# Side-chain changes in a minibinder against an HTH hxlR-type protein

The target was an HTH hxlR-type domain-containing protein from *Mammaliicoccus*.

Target sequence: MTSINEVKIEQNINHLIQNYGIQLLNYMSDCERDEKALLSVFDKVDDQIIKASLELLKQNNLINIRTEEIMPPNIYYHLTKDGELILQMIYKFESLNFE

Starting binder: EEEREKEENEELKAYAKRKIAEIADRYIKNAKDSEEAKRIKRLYLFSVAYFTKNFEKRGKKGDLVEFVENAIEEIEEALEEFVKN

Here is the predicted structure of the unmutated complex.
Amino acid sequence: MTSINEVKIEQNINHLIQNYGIQLLNYMSDCERDEKALLSVFDKVDDQIIKASLELLKQNNLINIRTEEIMPPNIYYHLTKDGELILQMIYKFESLNFE
Amino acid sequence: EEEREKEENEELKAYAKRKIAEIADRYIKNAKDSEEAKRIKRLYLFSVAYFTKNFEKRGKKGDLVEFVENAIEEIEEALEEFVKN
Repeated sequence: MTSINEVKIEQNINHLIQNYGIQLLNYMSDCERDEKALLSVFDKVDDQIIKASLELLKQNNLINIRTEEIMPPNIYYHLTKDGELILQMIYKFESLNFE
Repeated sequence: EEEREKEENEELKAYAKRKIAEIADRYIKNAKDSEEAKRIKRLYLFSVAYFTKNFEKRGKKGDLVEFVENAIEEIEEALEEFVKN
């Protein structure tokens, strides 16, 4: 049985899987990353696609931000505990790929 | 022969999704409050979507039955870790 909230959550998760959400989580696995460095790593992808996925990760409590109070402000992204746990599941899942 | 194999793969995928849903439902029913239930449901939906994508990508590569059984086990472990934290 799928509610409207479940449909929206499912749509957000499918978007993340199709639009670098997992790669973004992986890039943050060891430490927080500033926004400019993050966009530079994904330089072959439209910035708006990456920023949309970052917003969805934050809305789903998988990442959070830290803002430095300087001019211009620096934005840093880091995994939440939930983001860490999902990434750990992904790593274990990837080990099942008969390599 | 190829059509029969595709039908078997779709049945295996459906079986896997049903098993994952049954497992997640147990954790959701035992959640201490609605916020924990939302956390568990989010992990469940992520698990199903990620499983489906990887299942379809594998095609005939490897033993799909073994892949499915191991994936279900890993997802149950992730759910257990989620409720601990």

All structures and effects on binding described here were computed, not measured experimentally.

## 1. Positions 42 and 58

With lysine in place of the binder's Arg42 (helix 2) and tyrosine in place of Arg58 (a loop), predicted engagement of the target waned. Lys42 hydrogen-bonded to the backbone of target Asn60, against which arginine had packed. Tyr58 merely rested on target Asn97, giving up arginine's hydrogen bonds to that residue and the Leu96 backbone, a possible source of the decline. The starting design remained the parent.

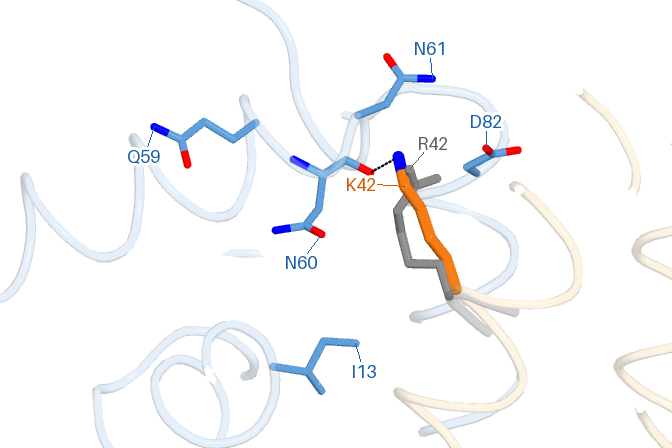
Lysine (orange) in place of Arg42 (gray), with target Gln59, Asn60 and Asp82 in blue. Only one of the repeated predictions is pictured each time, with dashes for its possible hydrogen bonds; the text counts only contacts that most of the models share.

## 2. Positions 39, 74 and 81

Carrying leucine in place of Arg39 (helix 2), serine in place of Glu74 and glycine in place of Glu81 (both helix 3), the binder was predicted to be severely impaired. No reliable binding arrangement emerged. In the parent, Arg39 formed a salt bridge with target Asp82, Glu74 lay against Lys92, and Glu81 grazed Leu85. Leucine cannot pair with a charge and glycine tends to destabilize helices, so either might have contributed.

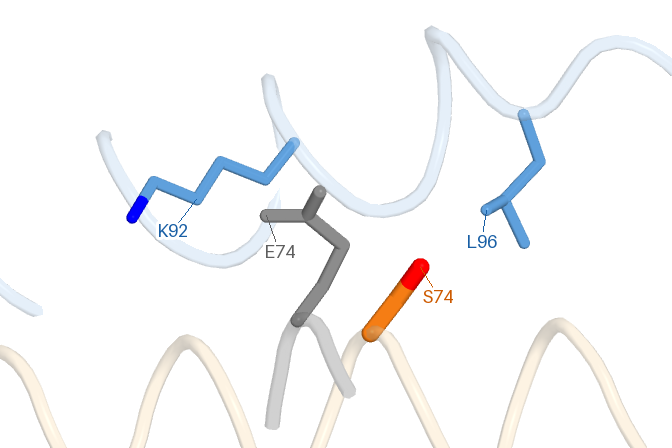
Serine in place of Glu74, with target Lys92 and Leu96.

## 3. Positions 39 and 51

Modelled binding deteriorated sharply with lysine in place of Arg39 and glutamate in place of Phe51 (helix 2). The binder again could not be placed with confidence. Lysine preserved the charge that had paired with target Asp82, but glutamate put an acid where a ring had packed against target Phe93, plausibly the harsher change.

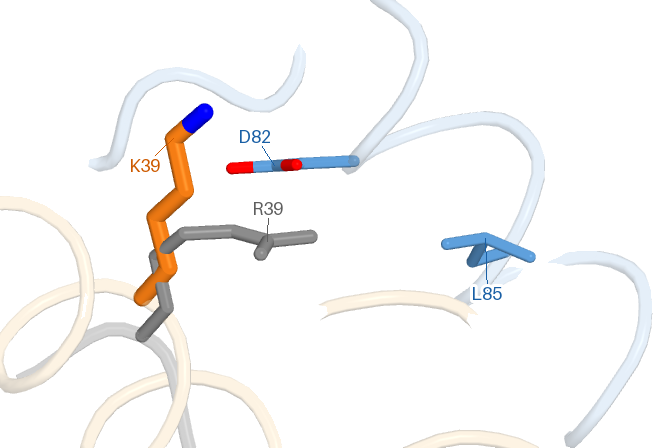
Lysine in place of Arg39, with target Asp82 and Leu85.

## 4. Positions 74 and 81

With tyrosine in place of Glu74 and valine in place of Glu81, predicted engagement persisted essentially unchanged. Tyr74 kept the contact with target Lys92 and reached Leu96. Val81 only brushed target Leu85, which lost its contact with the binder's Asn85. Gain and loss may have cancelled, and the parent was retained.

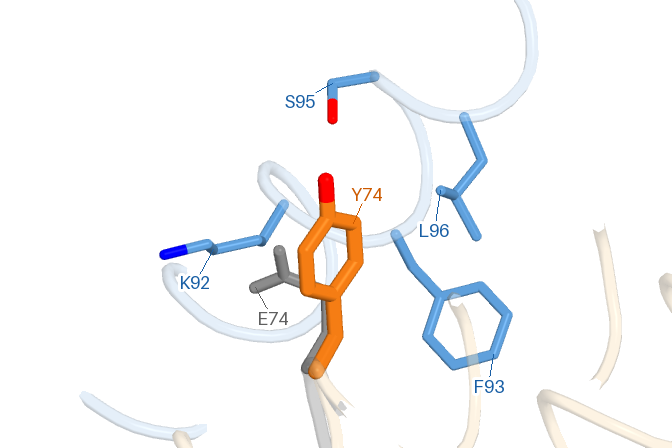
Tyrosine in place of Glu74, with target Lys92, Phe93 and Leu96.

## 5. Positions 39, 74 and 85

Given histidine in place of Arg39, tryptophan in place of Glu74 and tyrosine in place of the terminal Asn85, the binder was predicted to bind far more weakly. His39 offered target Asp82 a hydrogen bond and packing instead of a salt bridge, and Tyr85 kept target Lys81 but lost Leu85. Trp74 covered target Lys92 and Leu96, while the binder's Arg58 and Phe67 lost their hold on Leu96. Crowding and the missing charge pair may have outweighed new packing along helix 2.

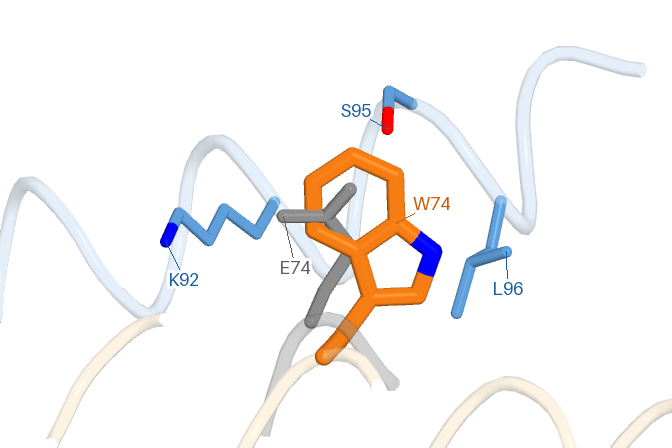
Tryptophan in place of Glu74, with target Lys92 and Leu96.

## 6. Positions 45 and 74

Computed binding improved with serine in place of Leu45 (helix 2) and isoleucine in place of Glu74. Ser45 touched target Ile13, whereas leucine had touched Ile9. Ile74 retained target Lys92 and added Phe93 and Leu96, suggesting that a compact hydrophobic side chain suited this greasy patch, although neither change was tested alone. This variant became the parent.

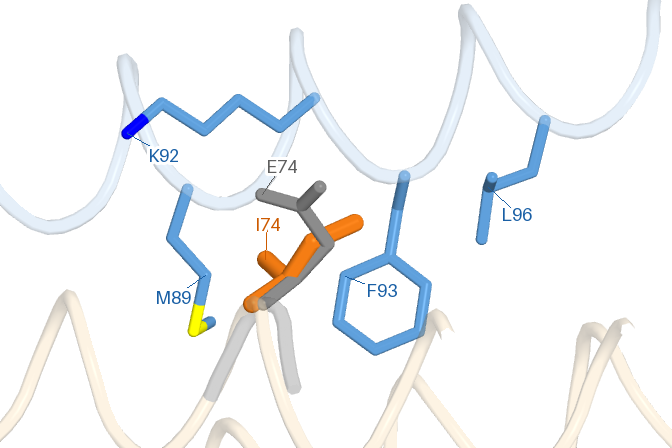
Isoleucine in place of Glu74, with target Met89, Lys92, Phe93 and Leu96.

## 7. Positions 38, 46 and 75

With isoleucine in place of Lys38, tyrosine in place of Phe46 (both helix 2) and phenylalanine in place of Ile75 (helix 3), predicted engagement waned. Phe46 had nestled among target Ile13, Ile17, Leu62 and Ile86. The binder now shifted, and Tyr46 met Asn12, Leu16, Asn60 and Leu62 while hydrogen-bonding to His15, perhaps because its hydroxyl suited the hydrophobic site poorly. Position 75 lost target Phe93, and position 38 its marginal contact with Ile9.

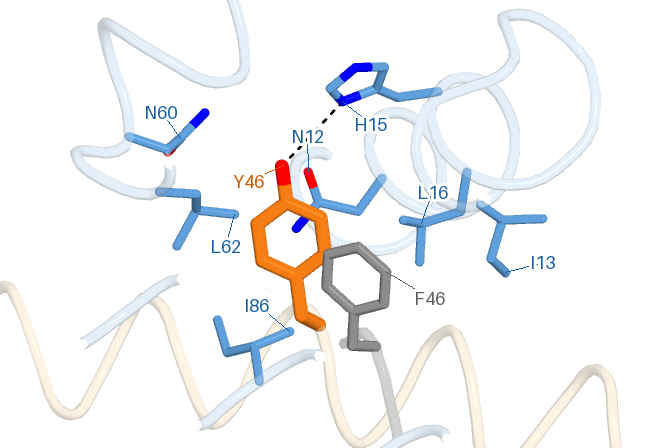
Tyrosine in place of Phe46, with target Asn12, His15, Leu16 and Leu62.

## 8. Positions 42, 46 and 53

Carrying tryptophan in place of Arg42, tyrosine in place of Phe46 and glutamate in place of Lys53 (helix 2), the binder was impaired in predicted binding. Trp42 kept target Asn60 and spread onto Ile13, Leu62 and Ile86, where Phe46 had packed. Tyr46 left target Ile17 and Leu62 for Ile22, Met89 and Ile90, as though the rings competed for space. Position 53 stayed at the margin of target Ile17, and the binder's Tyr50 lost its hydrogen bond to Glu94.

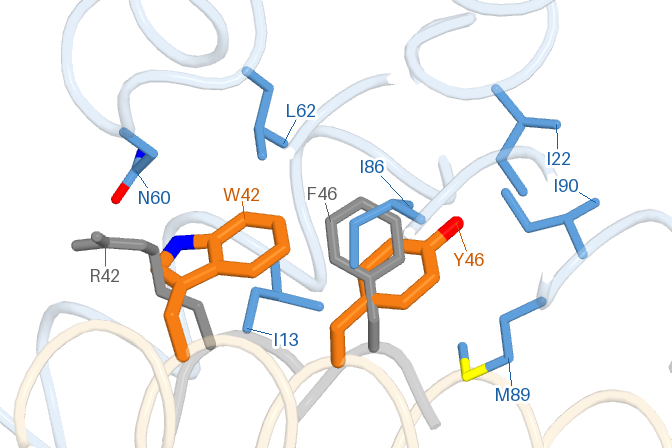
Tyrosine and tryptophan in place of Phe46 and Arg42, with target Ile13, Leu62 and Ile86.

## 9. Positions 67 and 85

Modelled binding remained comparable with tyrosine in place of Phe67 (helix 3) and arginine in place of Asn85. Either ring packed against target Leu96. Arg85 kept target Leu85 but brought a positive charge near Lys81, a repulsion that a mobile chain end could perhaps accommodate. Neither change was kept.

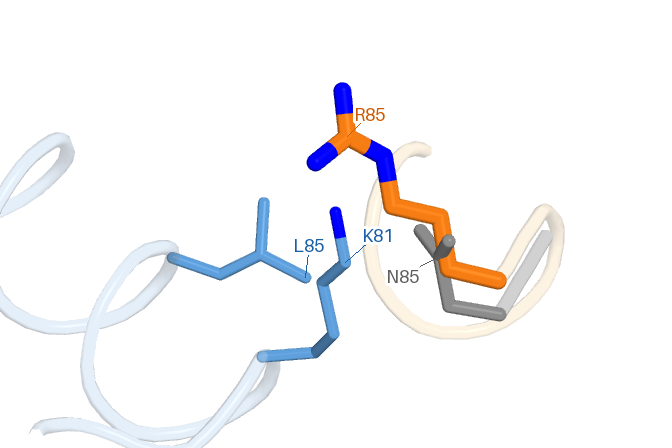
Arginine in place of Asn85, with target Lys81 and Leu85.

## 10. Positions 39 and 46

With alanine in place of Arg39 and leucine in place of Phe46, computed engagement waned. Ala39 scarcely reached target Asp82, so the salt bridge was gone. Leu46 kept the target's Ile13, Ile17 and Ile86 but exchanged Leu62 for Met89, and the binder's Phe82 lost Ile86. The lost charge pair, a less completely filled hydrophobic site, or both could have been responsible.

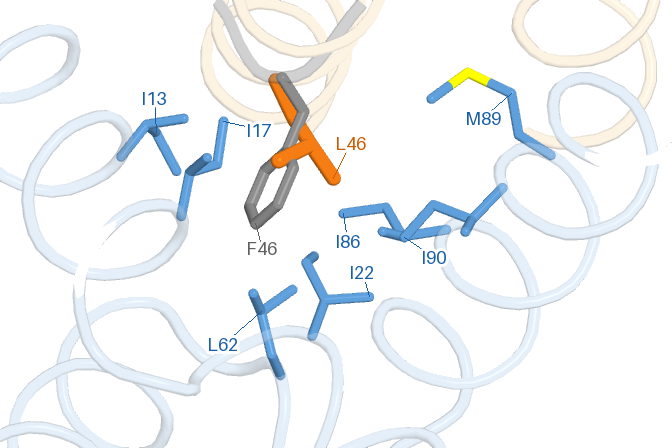
Leucine in place of Phe46, with target Ile13, Ile17, Ile86 and Met89.

## 11. Positions 42 and 46

With tyrosine in place of both Arg42 and Phe46, the binder was predicted to be greatly impaired. Tyr42 lay against target Ile9 and Asn60 but lacked arginine's hydrogen bond to the Asn60 backbone. Tyr46 kept target Ile13 and Ile86 and gained Ile90, but lost Ile17 and Leu62. Every variant bearing Tyr46 had fared worse, consistent with a cost for burying its hydroxyl, though it was never the sole change.

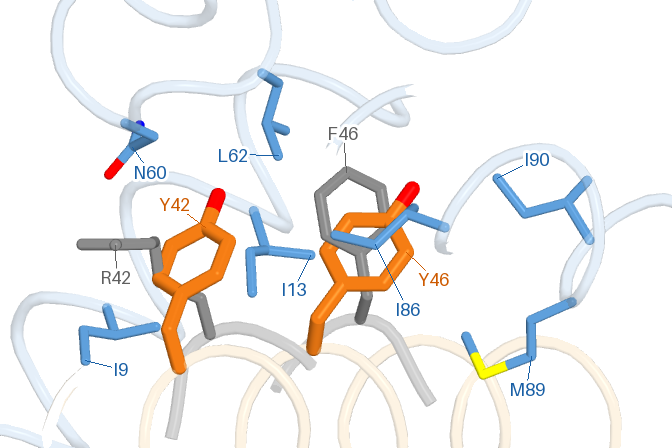
Tyrosines in place of Arg42 and Phe46, with target Ile9, Ile13, Asn60 and Ile86.

## 12. Positions 38, 67 and 81

Predicted binding remained comparable with glutamate in place of Lys38, tyrosine in place of Phe67 and isoleucine in place of Glu81. Position 38 still only skimmed target Ile9, and Tyr67 preserved the contact with Leu96. Ile81 packed more closely on target Leu85, and the binder's Phe46 reached Ile22, but these additions brought no evident benefit. The parent stood.

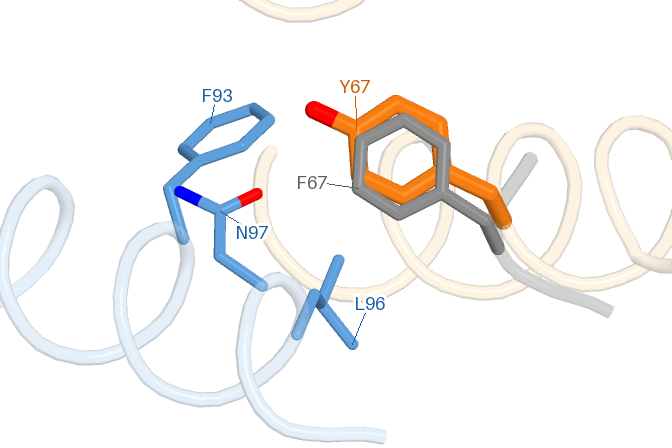
Tyrosine in place of Phe67, with target Phe93, Leu96 and Asn97.

## 13. Positions 45 and 78

With threonine in place of Ser45 and proline in place of Ala78 (helix 3), modelled engagement waned. Thr45 added target Ile9 and Glu10 to Ile13, and Pro78 still touched Met89. However, the binder's Leu43 lost target Met89 and its Phe82 lost Ile86. Proline lacks the backbone hydrogen that a helix needs, and may have distorted this packing.

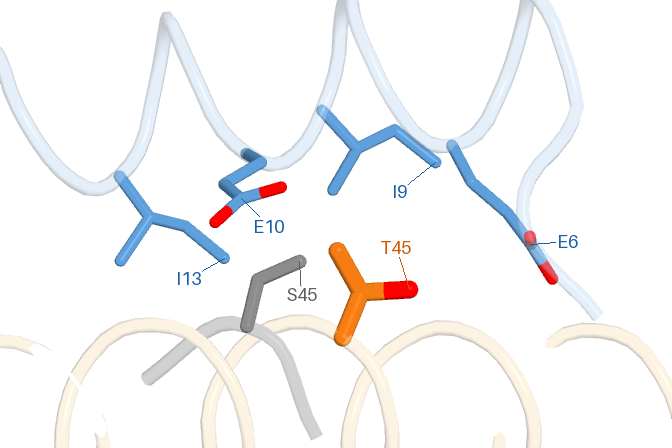
Threonine in place of Ser45, with target Ile9, Glu10 and Ile13.

## 14. Positions 49, 62 and 85

Carrying glutamine in place of Ala49 (helix 2), aspartate in place of Gly62 (helix 3) and glutamine in place of Asn85, the binder was improved in predicted binding. Alanine had hardly reached target Asn14 and Ile17. The longer, polar Gln49 packed against Ile13 and Asn14 and hydrogen-bonded to the backbone of Glu10 and Asn14. This seemed the likeliest source of the gain, since position 62 stayed clear of the target and Gln85 retained target Lys81 and Leu85. All three changes passed into the new parent.

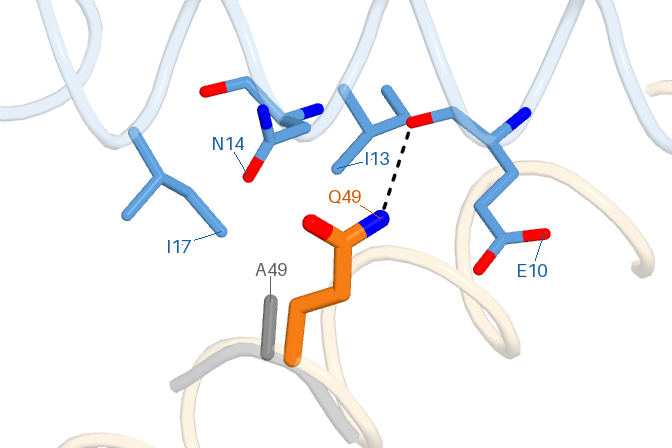
Glutamine in place of Ala49, with target Glu10, Ile13 and Asn14.

## 15. Positions 54 and 67

Computed binding remained comparable with lysine in place of Asn54 (helix 2) and tyrosine in place of Phe67. Position 54 traded a hydrogen bond to target Asn97 for a salt bridge with Glu94, and the binder's Ile74 reached Met89. Perhaps offsetting this, Tyr67 kept target Leu96 but lost Phe93, while the binder's Arg58 and Gln85 released the Leu96 backbone and Leu85, respectively. The changes were not adopted.

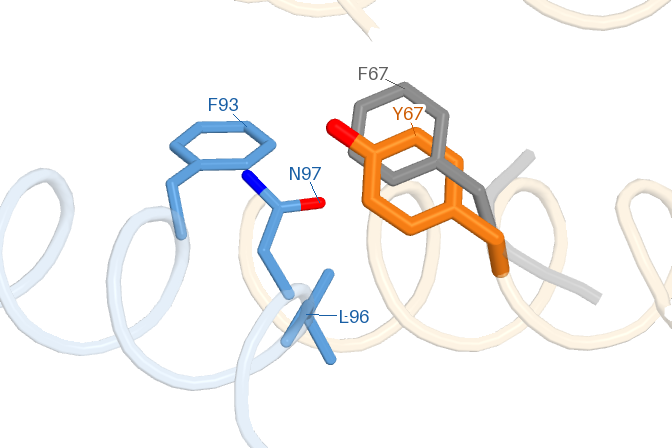
Tyrosine in place of Phe67, with target Phe93 and Leu96.

## 16. Positions 61 and 82

With glutamate in place of Lys61 and leucine in place of Phe82 (both helix 3), predicted engagement persisted much as before. Position 61 stayed outside the interface. Phe82 had covered target Asp82, Leu85 and Ile86, whereas the smaller leucine touched only Leu85, and the binder's Arg58 and Gln85 again shed contacts. A new salt bridge from the binder's Arg42 to target Asp82 may have compensated. The parent was retained.

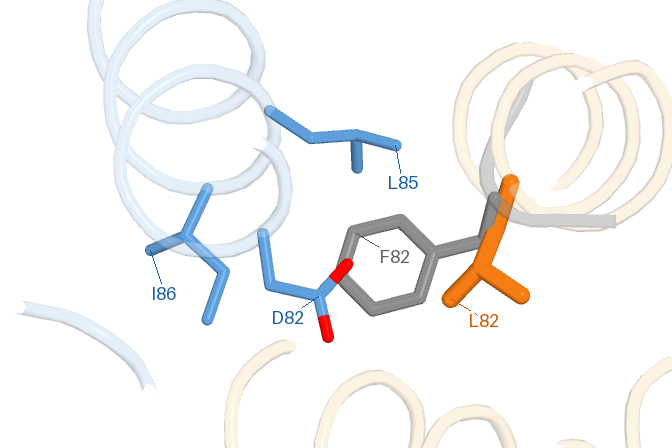
Leucine in place of Phe82, with target Asp82, Leu85 and Ile86.

## 17. Positions 42 and 54

Carrying valine in place of Arg42 and glutamate in place of Asn54, the binder was predicted to bind better. Val42 kept target Asn60 and added Ile9, while Glu54 gave up the hydrogen bond to Asn97. Elsewhere, the binder's Leu43 reached target Ile86, Ile74 reached Met89, and Gln85 exchanged Leu85 for a hydrogen bond to Asp82. Its Phe46 lost target Ile17 and Tyr50 its bond to Glu94. Small, nonpolar valine may have let the helices settle, though these mixed contacts did not fully explain the gain. Both changes were kept.

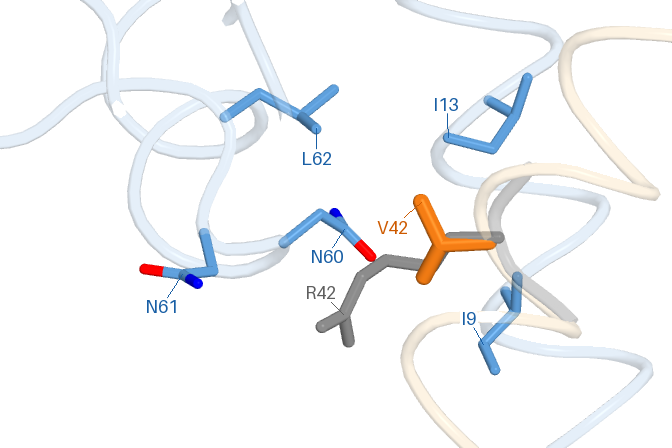
Valine in place of Arg42, with target Ile9, Ile13 and Asn60.

## What the predictions favored

The last variant was the best overall, with a confidently modelled interface and predicted binding far better than at the start. It carried Val42, Ser45, Gln49, Glu54, Asp62, Ile74 and Gln85.

Final binder: EEEREKEENEELKAYAKRKIAEIADRYIKNAKDSEEAKRIKVLYSFSVQYFTKEFEKRGKKDDLVEFVENAIEIIEEALEEFVKQ

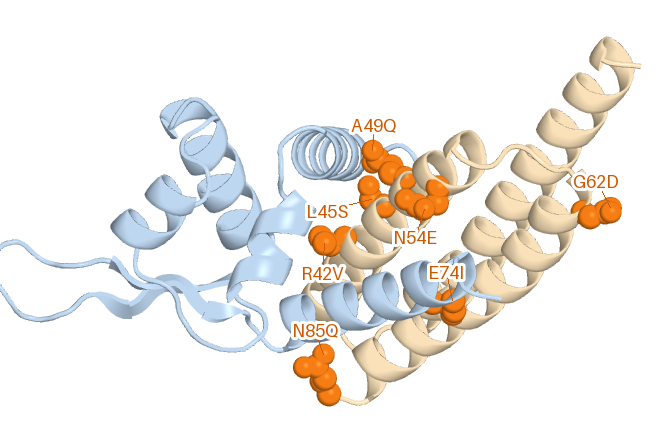
The final complex, with the target pale blue, the binder pale orange and the changed side chains as orange spheres.

The predictions favored hydrophobic coverage of the target's helices by binder helices 2 and 3. Phe46 sat among target Ile13, Ile22, Ile86 and Ile90, with Tyr50 alongside. The binder's Phe51, Phe67, Ala71 and Ile75 surrounded target Phe93, while Leu43, Ser47 and Ala78 covered Met89. Compact nonpolar residues were favored at binder positions 42 and 74, and a small one at 45.

Polar partners completed the interface. The binder's Arg39, Lys41 and Glu77 paired with target Asp82, Glu6 and Lys92, respectively, while Gln49 bonded to the target backbone and Arg58 to Asn97. Binder positions 67, 81, 82 and 85 tolerated some variation.

Because changes always came in groups, individual attributions remained inferences. With that reservation, the predictions argued against replacing the binder's Arg39 or Phe46, and against large rings at 42, an acid at 51, tryptophan at 74 and proline within helix 3.